# Mutating a nanobody at its interface with ParE

The target was the plasmid stabilization system protein ParE from an unclassified Flavobacterium: MLKSVRWSSFASKDLSNLLDYLEAKWNKKVCLNFIEKLDHSIHQIQINPAQFPYFNASLQIRKCVITKHNSLFYRVTSTRIEILRLYDTRQNPNDFSF

The starting binder was a nanobody, numbered here sequentially along its chain: QVQLVESGGGLVQAGGSLRLSCAASGSISSIFRMGWYRQAPGKQRDFLAVIFSNGNTYYADSVKGRFTISRDNAKNTAYLQMNSLKVEDTAVYYCAAADSESLTISYWGQGTQVTVSS

Backbone model:
Amino acid sequence: MLKSVRWSSFASKDLSNLLDYLEAKWNKKVCLNFIEKLDHSIHQIQINPAQFPYFNASLQIRKCVITKHNSLFYRVTSTRIEILRLYDTRQNPNDFSF
Amino acid sequence: QVQLVESGGGLVQAGGSLRLSCAASGSISSIFRMGWYRQAPGKQRDFLAVIFSNGNTYYADSVKGRFTISRDNAKNTAYLQMNSLKVEDTAVYYCAAADSESLTISYWGQGTQVTVSS
Repeated sequence: MLKSVRWSSFASKDLSNLLDYLEAKWNKKVCLNFIEKLDHSIHQIQINPAQFPYFNASLQIRKCVITKHNSLFYRVTSTRIEILRLYDTRQNPNDFSF
Repeated sequence: QVQLVESGGGLVQAGGSLRLSCAASGSISSIFRMGWYRQAPGKQRDFLAVIFSNGNTYYADSVKGRFTISRDNAKNTAYLQMNSLKVEDTAVYYCAAADSESLTISYWGQGTQVTVSS
């Protein structure tokens, strides 16, 4: 049985900001391509929440790469998958806030 | 729980139009996005269009210019206006939705058949 998914308010803002950026810099087709990859990545996490490696094991934060530039950062609880942040993976990891 | 109910499917001649509706009901807090997909026999389910709560829309290339997605936020209902229908548009059409917590597609309708005859 697949766990439900919950996005933090920070992650929701991350997504909105990314889509605004992609539309402004590129176009709606690039935004749609990202949305499709995001949905695919979420489904993969739901199928096997432990398949992606820890980004921070002590905080129980795992990283799923969506594109070469963007990754989902998530935690698995007994009842759900919590999407914590959506960050550009080329950024300095020490700048990430969860 | 959220339930999605599609309506408006049916038989139409090529070149004709149909308008599909997808009403969301149940334990609704807010719908973040609603979308339309279709599946023809023996094929994968294809994305068609999505509308976000802020009004932004995105379309698959195969339907851009012919299909228009819209929504009525007060009714939690999405619409798909389908114009210039082709035989290739024959499929079961599915509505899908993401609520404000999950942000990804979590709810699916049972589908409505659209058949386009030549």

All structures and changes in binding were computed by a predictive model, not measured.

The site on ParE combined a strand around Trp7 with helices bearing hydrophobic residues, such as Leu15, Leu32, Ile35 and Ile42, among charged ones. The nanobody's third binding loop, CDR3, lay along the strand, while CDR1 and CDR2 faced the helices. Binder Arg33 and Asp61 formed salt bridges with target Asp39 and Lys29, respectively. Each step mutated the baseline, meaning the best binder up to that point, and was compared with it.

## CDR3 beside the target strand

Step 1 combined Tyr59Phe/Leu103Lys, and the variant was predicted to bind much more tightly. Like the leucine it replaced, Lys103 rested against target Trp7 and Ser12, but it also hydrogen-bonded to Ser12. Lysine can do both because its long hydrocarbon stem ends in an amino group. Binder position 59 only grazed target Leu32 before and after. Elsewhere, binder Asn56 gained a hydrogen bond to target Glu23, and binder Phe52 lost contact with target Leu19. This became the baseline.

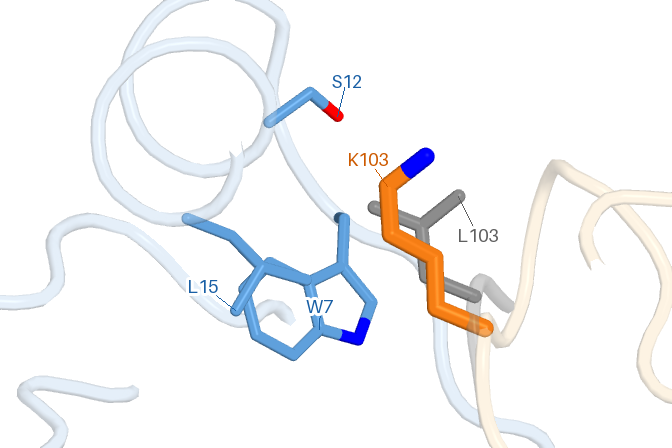
Leu103Lys beside target Trp7, Ser12 and Leu15, with the old side chain in gray, the new one in orange and target residues in blue. In every panel, a dashed line is a polar contact in that particular model; the text counts only contacts that most of the models share.

Step 2, Tyr58Phe/Ser102Thr, underperformed badly in silico. Binder Tyr58 had hydrogen-bonded to target Glu23 while lying against Lys28, Cys31 and Ile35. Binder Ser102 had touched target Val5 and made a backbone hydrogen bond with Trp7. The variant could not be placed reliably on ParE, and either the missing tyrosine hydroxyl or threonine's extra methyl may have been responsible.

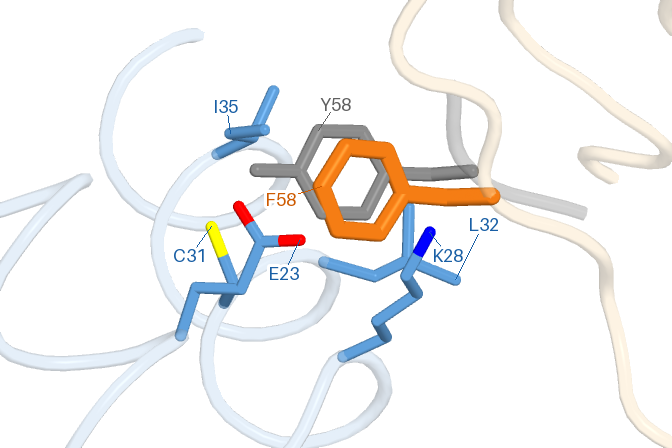
Tyr58Phe with target Glu23, Lys28, Cys31, Leu32 and Ile35.

In step 3, Ser102Val alone was predicted to diminish binding sharply. The serine's contacts with target Val5 and Trp7 gave way to an uncertain binding arrangement. Valine, like threonine, branches close to the backbone and might have crowded the strand, although losing the serine hydroxyl could also have mattered.

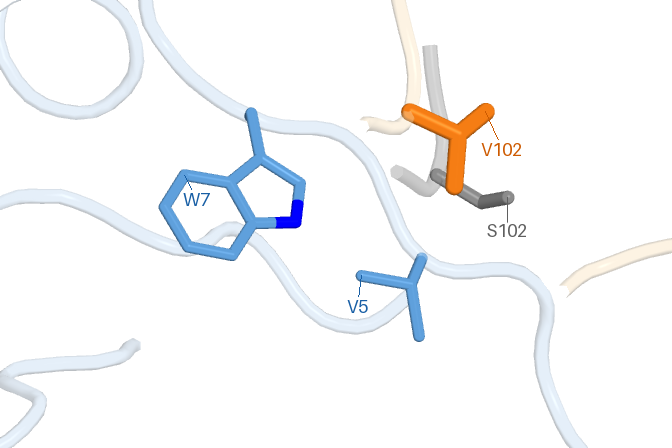
Ser102Val next to target Val5 and Trp7.

## The helical face and the neighboring CDR3 residues

Step 4 introduced Arg33Gly/Phe52His, giving a variant predicted to bind far more weakly. Glycine removed the side chain that had paired with target Asp39, and histidine put a smaller, more polar ring where phenylalanine had met target Ile35. No dependable complex emerged, and the two effects could not be separated.

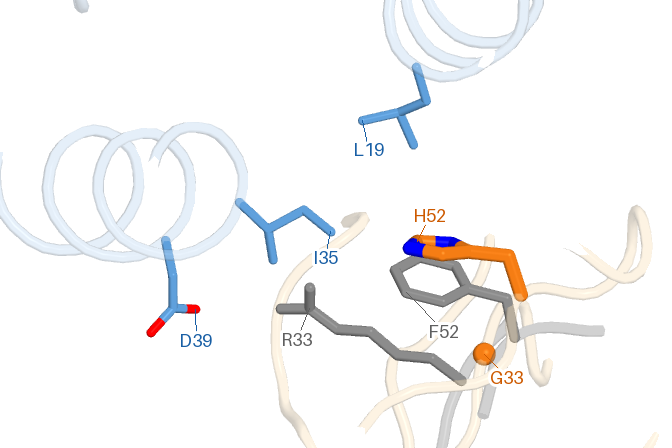
Arg33Gly/Phe52His with target Leu19, Ile35 and Asp39.

Step 5, the reversion Lys103Leu, underperformed in silico. Leucine still sat against target Trp7 and Ser12 but could not hydrogen-bond to the serine, and the bond between binder Asn56 and target Glu23 also vanished. Because binder Phe59 stayed in place, this comparison isolated a benefit of lysine over leucine, plausibly from its polar tip.

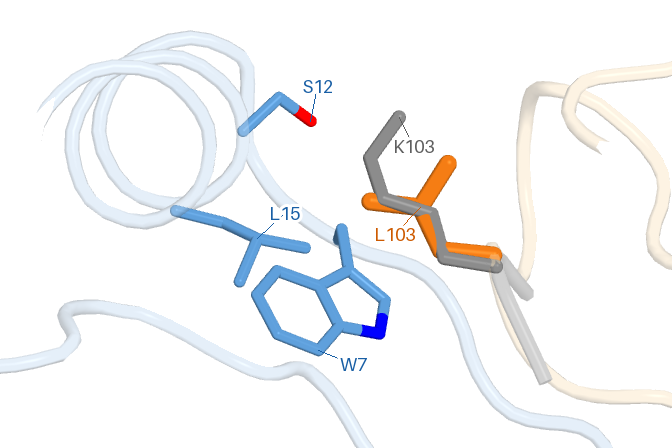
Lys103Leu beside target Trp7, Ser12 and Leu15.

With Phe32Ala/Thr104Asn in step 6, the nanobody was predicted to bind much more weakly. Binder Phe32 had leaned on target Leu15, and binder Thr104 on target Ile42. Both replacements offered less nonpolar surface to these hydrophobic partners. That was a possible cause, but the variant's position was too uncertain to show new contacts.

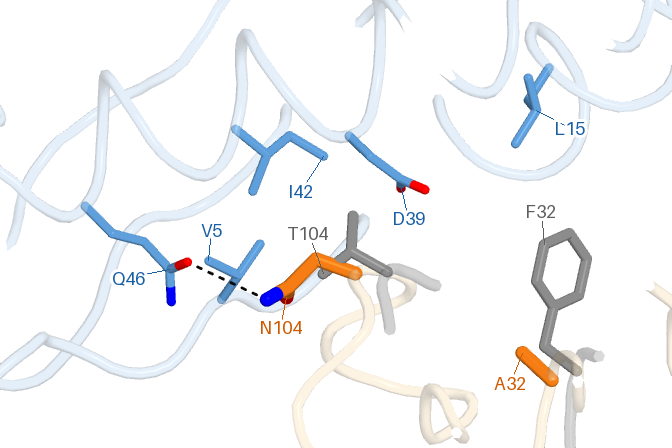
Phe32Ala/Thr104Asn among target Val5, Leu15, Asp39, Ile42 and Gln46.

Step 7 paired Glu101Asn/Lys103Gly and was predicted to diminish binding. Binder Asn101 kept the backbone-to-backbone hydrogen bond with target Trp7 but lost glutamate's contact with Arg6, while Gly103 scarcely reached that tryptophan. Binder Asn56 and Ser102 also lost their hydrogen bonds. New contacts, from binder Phe52 to target Leu19 and binder Thr104 to target Trp7, apparently did not make up the difference.

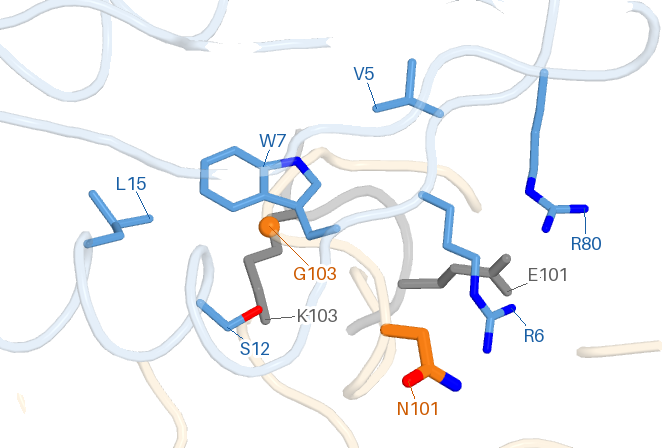
Glu101Asn/Lys103Gly with target residues including Arg6, Trp7, Ser12 and Leu15.

## Along CDR3 and across to CDR2

In step 8, Phe52Ile/Glu101Asp/Ile105Ala underperformed by a wide margin in silico, with no trustworthy placement on ParE. The mutations removed the ring beside target Ile35 and shortened the acidic side chain beside target Arg6. Binder Ile105 had lacked a consistent target contact, though it might have supported the loop's shape. No single mutation could be blamed.

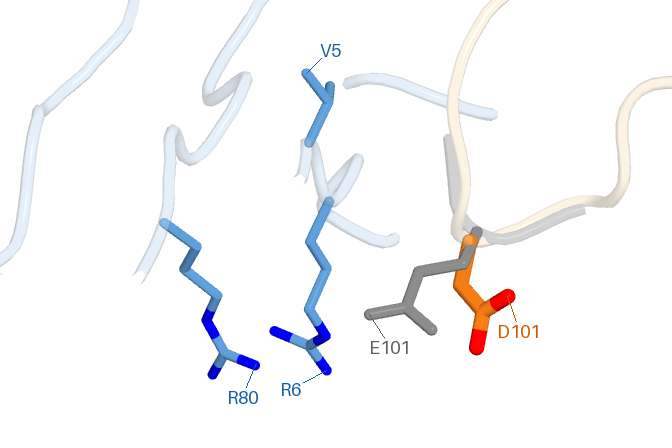
Glu101Asp, overlaid on the earlier design's pose, with target Val5, Arg6 and Arg80.

Step 9 made only Thr104Asp, and predicted binding fell steeply. Threonine had nestled against target Ile42, whereas the variant gave no reliable complex to inspect. Aspartate would have brought a negative charge close to both that hydrophobic side chain and the acidic target Asp39, a likely mismatch on both counts.

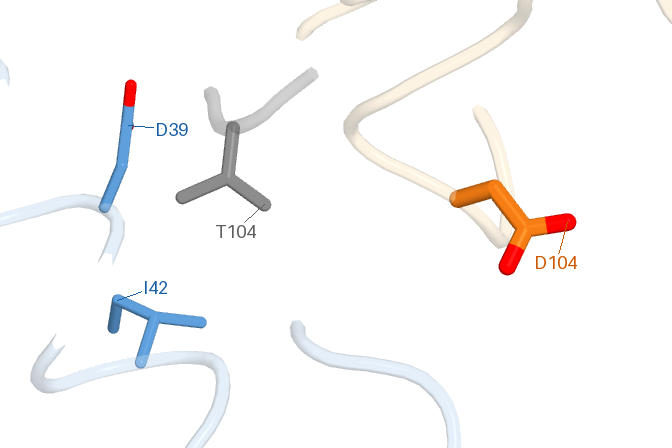
Thr104Asp, overlaid on the earlier design's pose, with target Asp39 and Ile42.

Ser102Ala/Ile105His, in step 10, was predicted to diminish binding greatly and left the binding arrangement unresolved. Alanine is smaller than serine, so crowding by this residue at target Val5 and Trp7 was an unlikely explanation. Binder position 102 may have needed both small size and a hydroxyl, although the accompanying histidine clouded that inference.

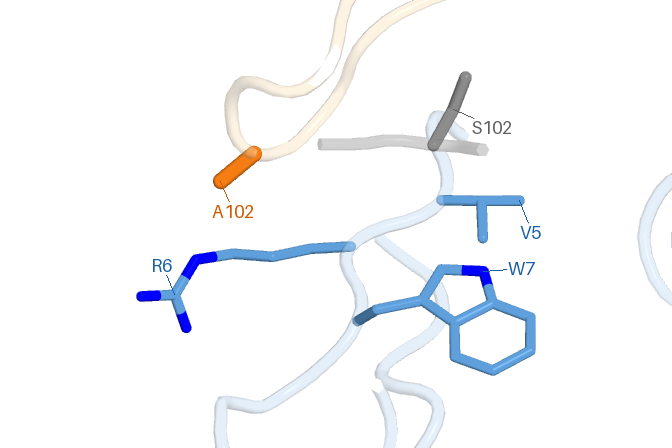
Ser102Ala, overlaid on the earlier design's pose, with target Val5, Arg6 and Trp7.

Step 11 tested Tyr58Ser/Lys103His, which strongly underperformed in silico. Serine lacked the ring that had covered target Lys28, Cys31 and Ile35, and probably the reach to bond with Glu23. Histidine lacked lysine's flexible stem beside target Trp7. Without a credible model of the complex, either change remained a possible cause.

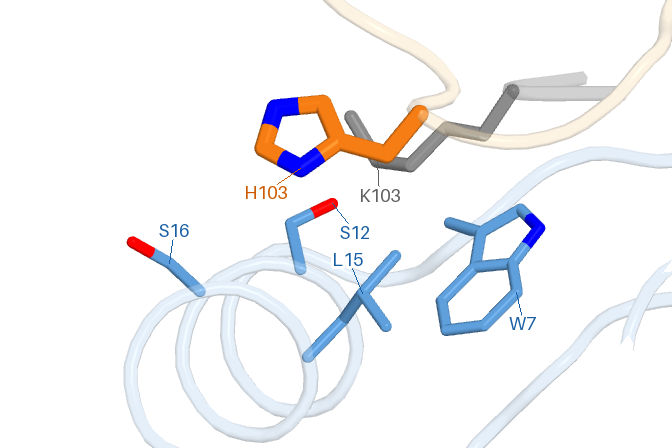
Lys103His near target Trp7, Ser12, Leu15 and Ser16.

Step 12, Ser106Gln, was predicted to boost binding. Serine had made no lasting target contact, while the longer glutamine reached target Gln46 and hydrogen-bonded to it. Binder Lys103 also gained contact with target Leu15, and binder Thr104 with target Leu38 and Asp39. Together these seemed to outweigh the loss of the hydrogen bonds from binder Asn56 and Lys103. The variant became the baseline.

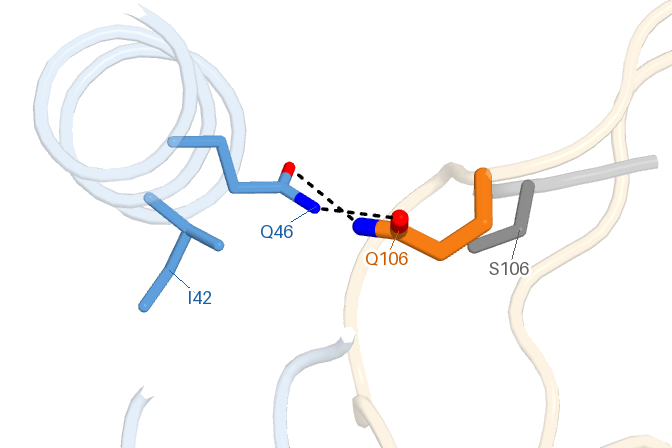
Ser106Gln with target Ile42 and Gln46.

## CDR1 and the other loops around the helices

In step 13, Phe32Trp/Arg33Lys/Ile105Leu left predicted binding about unchanged. Tryptophan reached target Leu15, which the baseline's phenylalanine no longer touched consistently, and lysine preserved the salt bridge to target Asp39. Binder Ile105 had by now settled against Asp39 with a backbone hydrogen bond, but leucine only brushed it. Binder Thr104 traded target Leu38, Asp39 and Ile42 for Val5, while binder Tyr58 gained contact with target Ile35. Gains and losses may have canceled, and the baseline was kept.

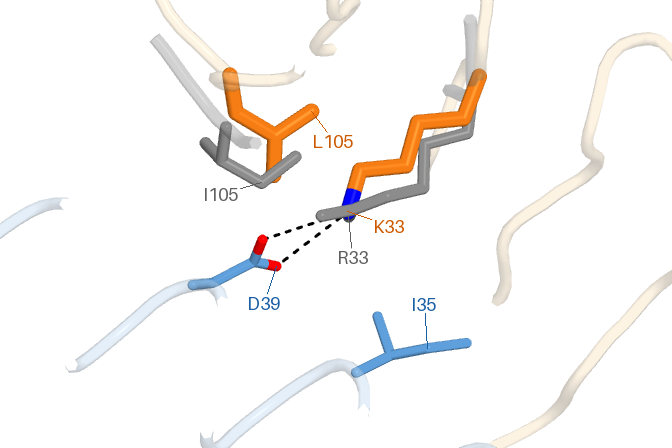
Arg33Lys/Ile105Leu beside target Ile35 and Asp39.

Step 14 brought Phe32Tyr/Asn56Lys/Phe59Tyr and outperformed the baseline in silico. Binder Asn56 had hardly touched target Glu23, whereas lysine formed salt bridges with both Asp20 and Glu23. The two new tyrosines made only glancing contacts, and binder Tyr58 gained contact with target Ile35. A positive charge reaching the acidic pair was the likeliest explanation, though it was never tested alone. All three mutations were carried forward.

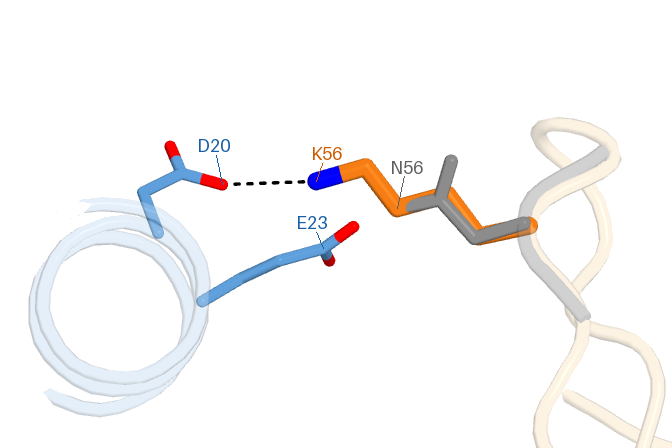
Asn56Lys with target Asp20 and Glu23.

After Tyr32Ile/Glu101Ala/Lys103Tyr in step 15, the nanobody was predicted to bind far more weakly. Binder Ala101 kept the backbone bond to target Trp7 and still touched Arg6, but lost the salt bridge that glutamate made with it in this baseline. Binder Tyr103 lay against target Trp7, Ser12 and Leu15, while binder Ile32 found no stable partner. Binder Ser102 lost contact with target Val5, and Thr104 with target Leu38 and Asp39. The missing charge pair or a loop displaced by the bulky ring could have contributed.

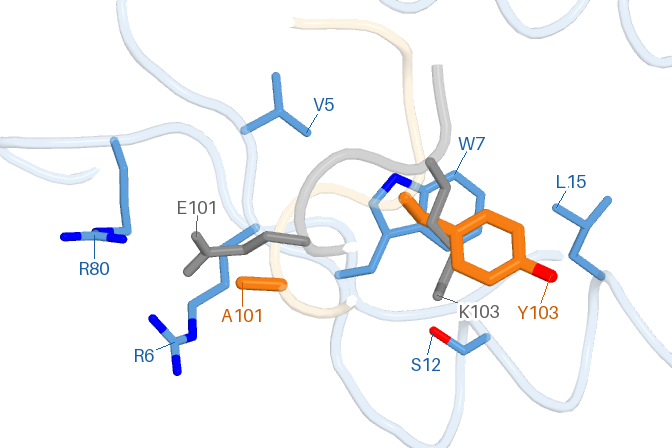
Glu101Ala/Lys103Tyr with target residues including Val5, Arg6, Trp7, Ser12 and Leu15.

Step 16 made two reversions, Tyr32Phe/Gln106Ser, and underperformed in silico. Phenylalanine regained contact with target Leu15, but serine lost the bond to target Gln46. Binder Lys103 exchanged its contact with target Leu15 for a hydrogen bond to Ser12, and binder Thr104 let go of target Leu38 and Asp39. This largely reversed the changes of step 12, pointing to the loss of glutamine as the probable cause.

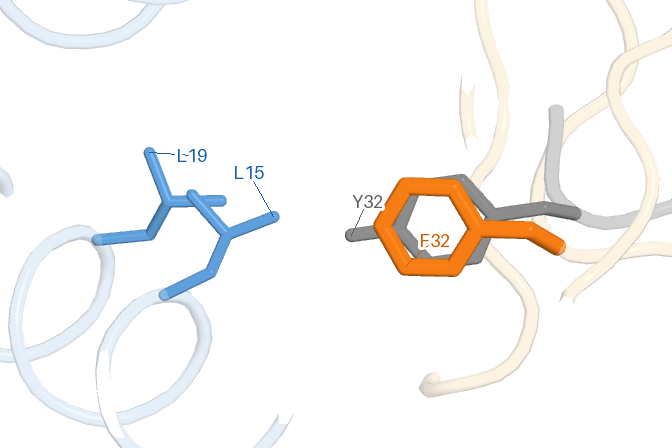
Tyr32Phe beside target Leu15 and Leu19.

## The interface as a whole

The best design came from step 14. It differed from the start by Phe32Tyr/Asn56Lys/Leu103Lys/Ser106Gln and was predicted to bind much more tightly.

Its sequence was: QVQLVESGGGLVQAGGSLRLSCAASGSISSIYRMGWYRQAPGKQRDFLAVIFSNGKTYYADSVKGRFTISRDNAKNTAYLQMNSLKVEDTAVYYCAAADSESKTIQYWGQGTQVTVSS

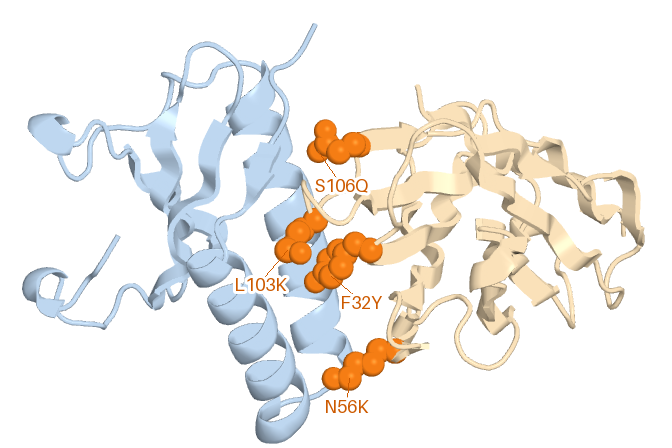
The final complex, with ParE in pale blue, the nanobody in pale orange and side chains that differ from the start as orange spheres.

Along the ParE strand, the predictions favored a CDR3 with backbone hydrogen bonds to target Trp7. It carried a long acidic side chain at binder position 101 for target Arg6, a serine at 102, and a lysine at 103 lying against target Trp7 and Leu15. The lysine's hydrogen bond to target Ser12 appeared dispensable, since the best design lacked it. Farther along, binder Thr104 suited the surface around target Ile42, and binder Gln106 supplied an amide long enough to reach target Gln46.

On the helices, the favored design matched charges: binder Lys56 faced target Asp20 and Glu23, binder Asp61 faced target Lys29, and binder Arg33 faced target Asp39, where lysine also seemed tolerated. Binder Phe47, Phe52 and Tyr58 laid aromatic rings over target Leu32 and Ile35, with the tyrosine also bonding to Glu23. Binder positions 47 and 61 were never varied, and 32 and 59 made little contact in the end.

The predictions argued most directly against valine at binder position 102, leucine at 103 and aspartate at 104. Less directly, because those mutations came in combinations, they also disfavored other replacements for Ser102, shortening Glu101, removing the charge at 33, and replacing Phe52 or Tyr58.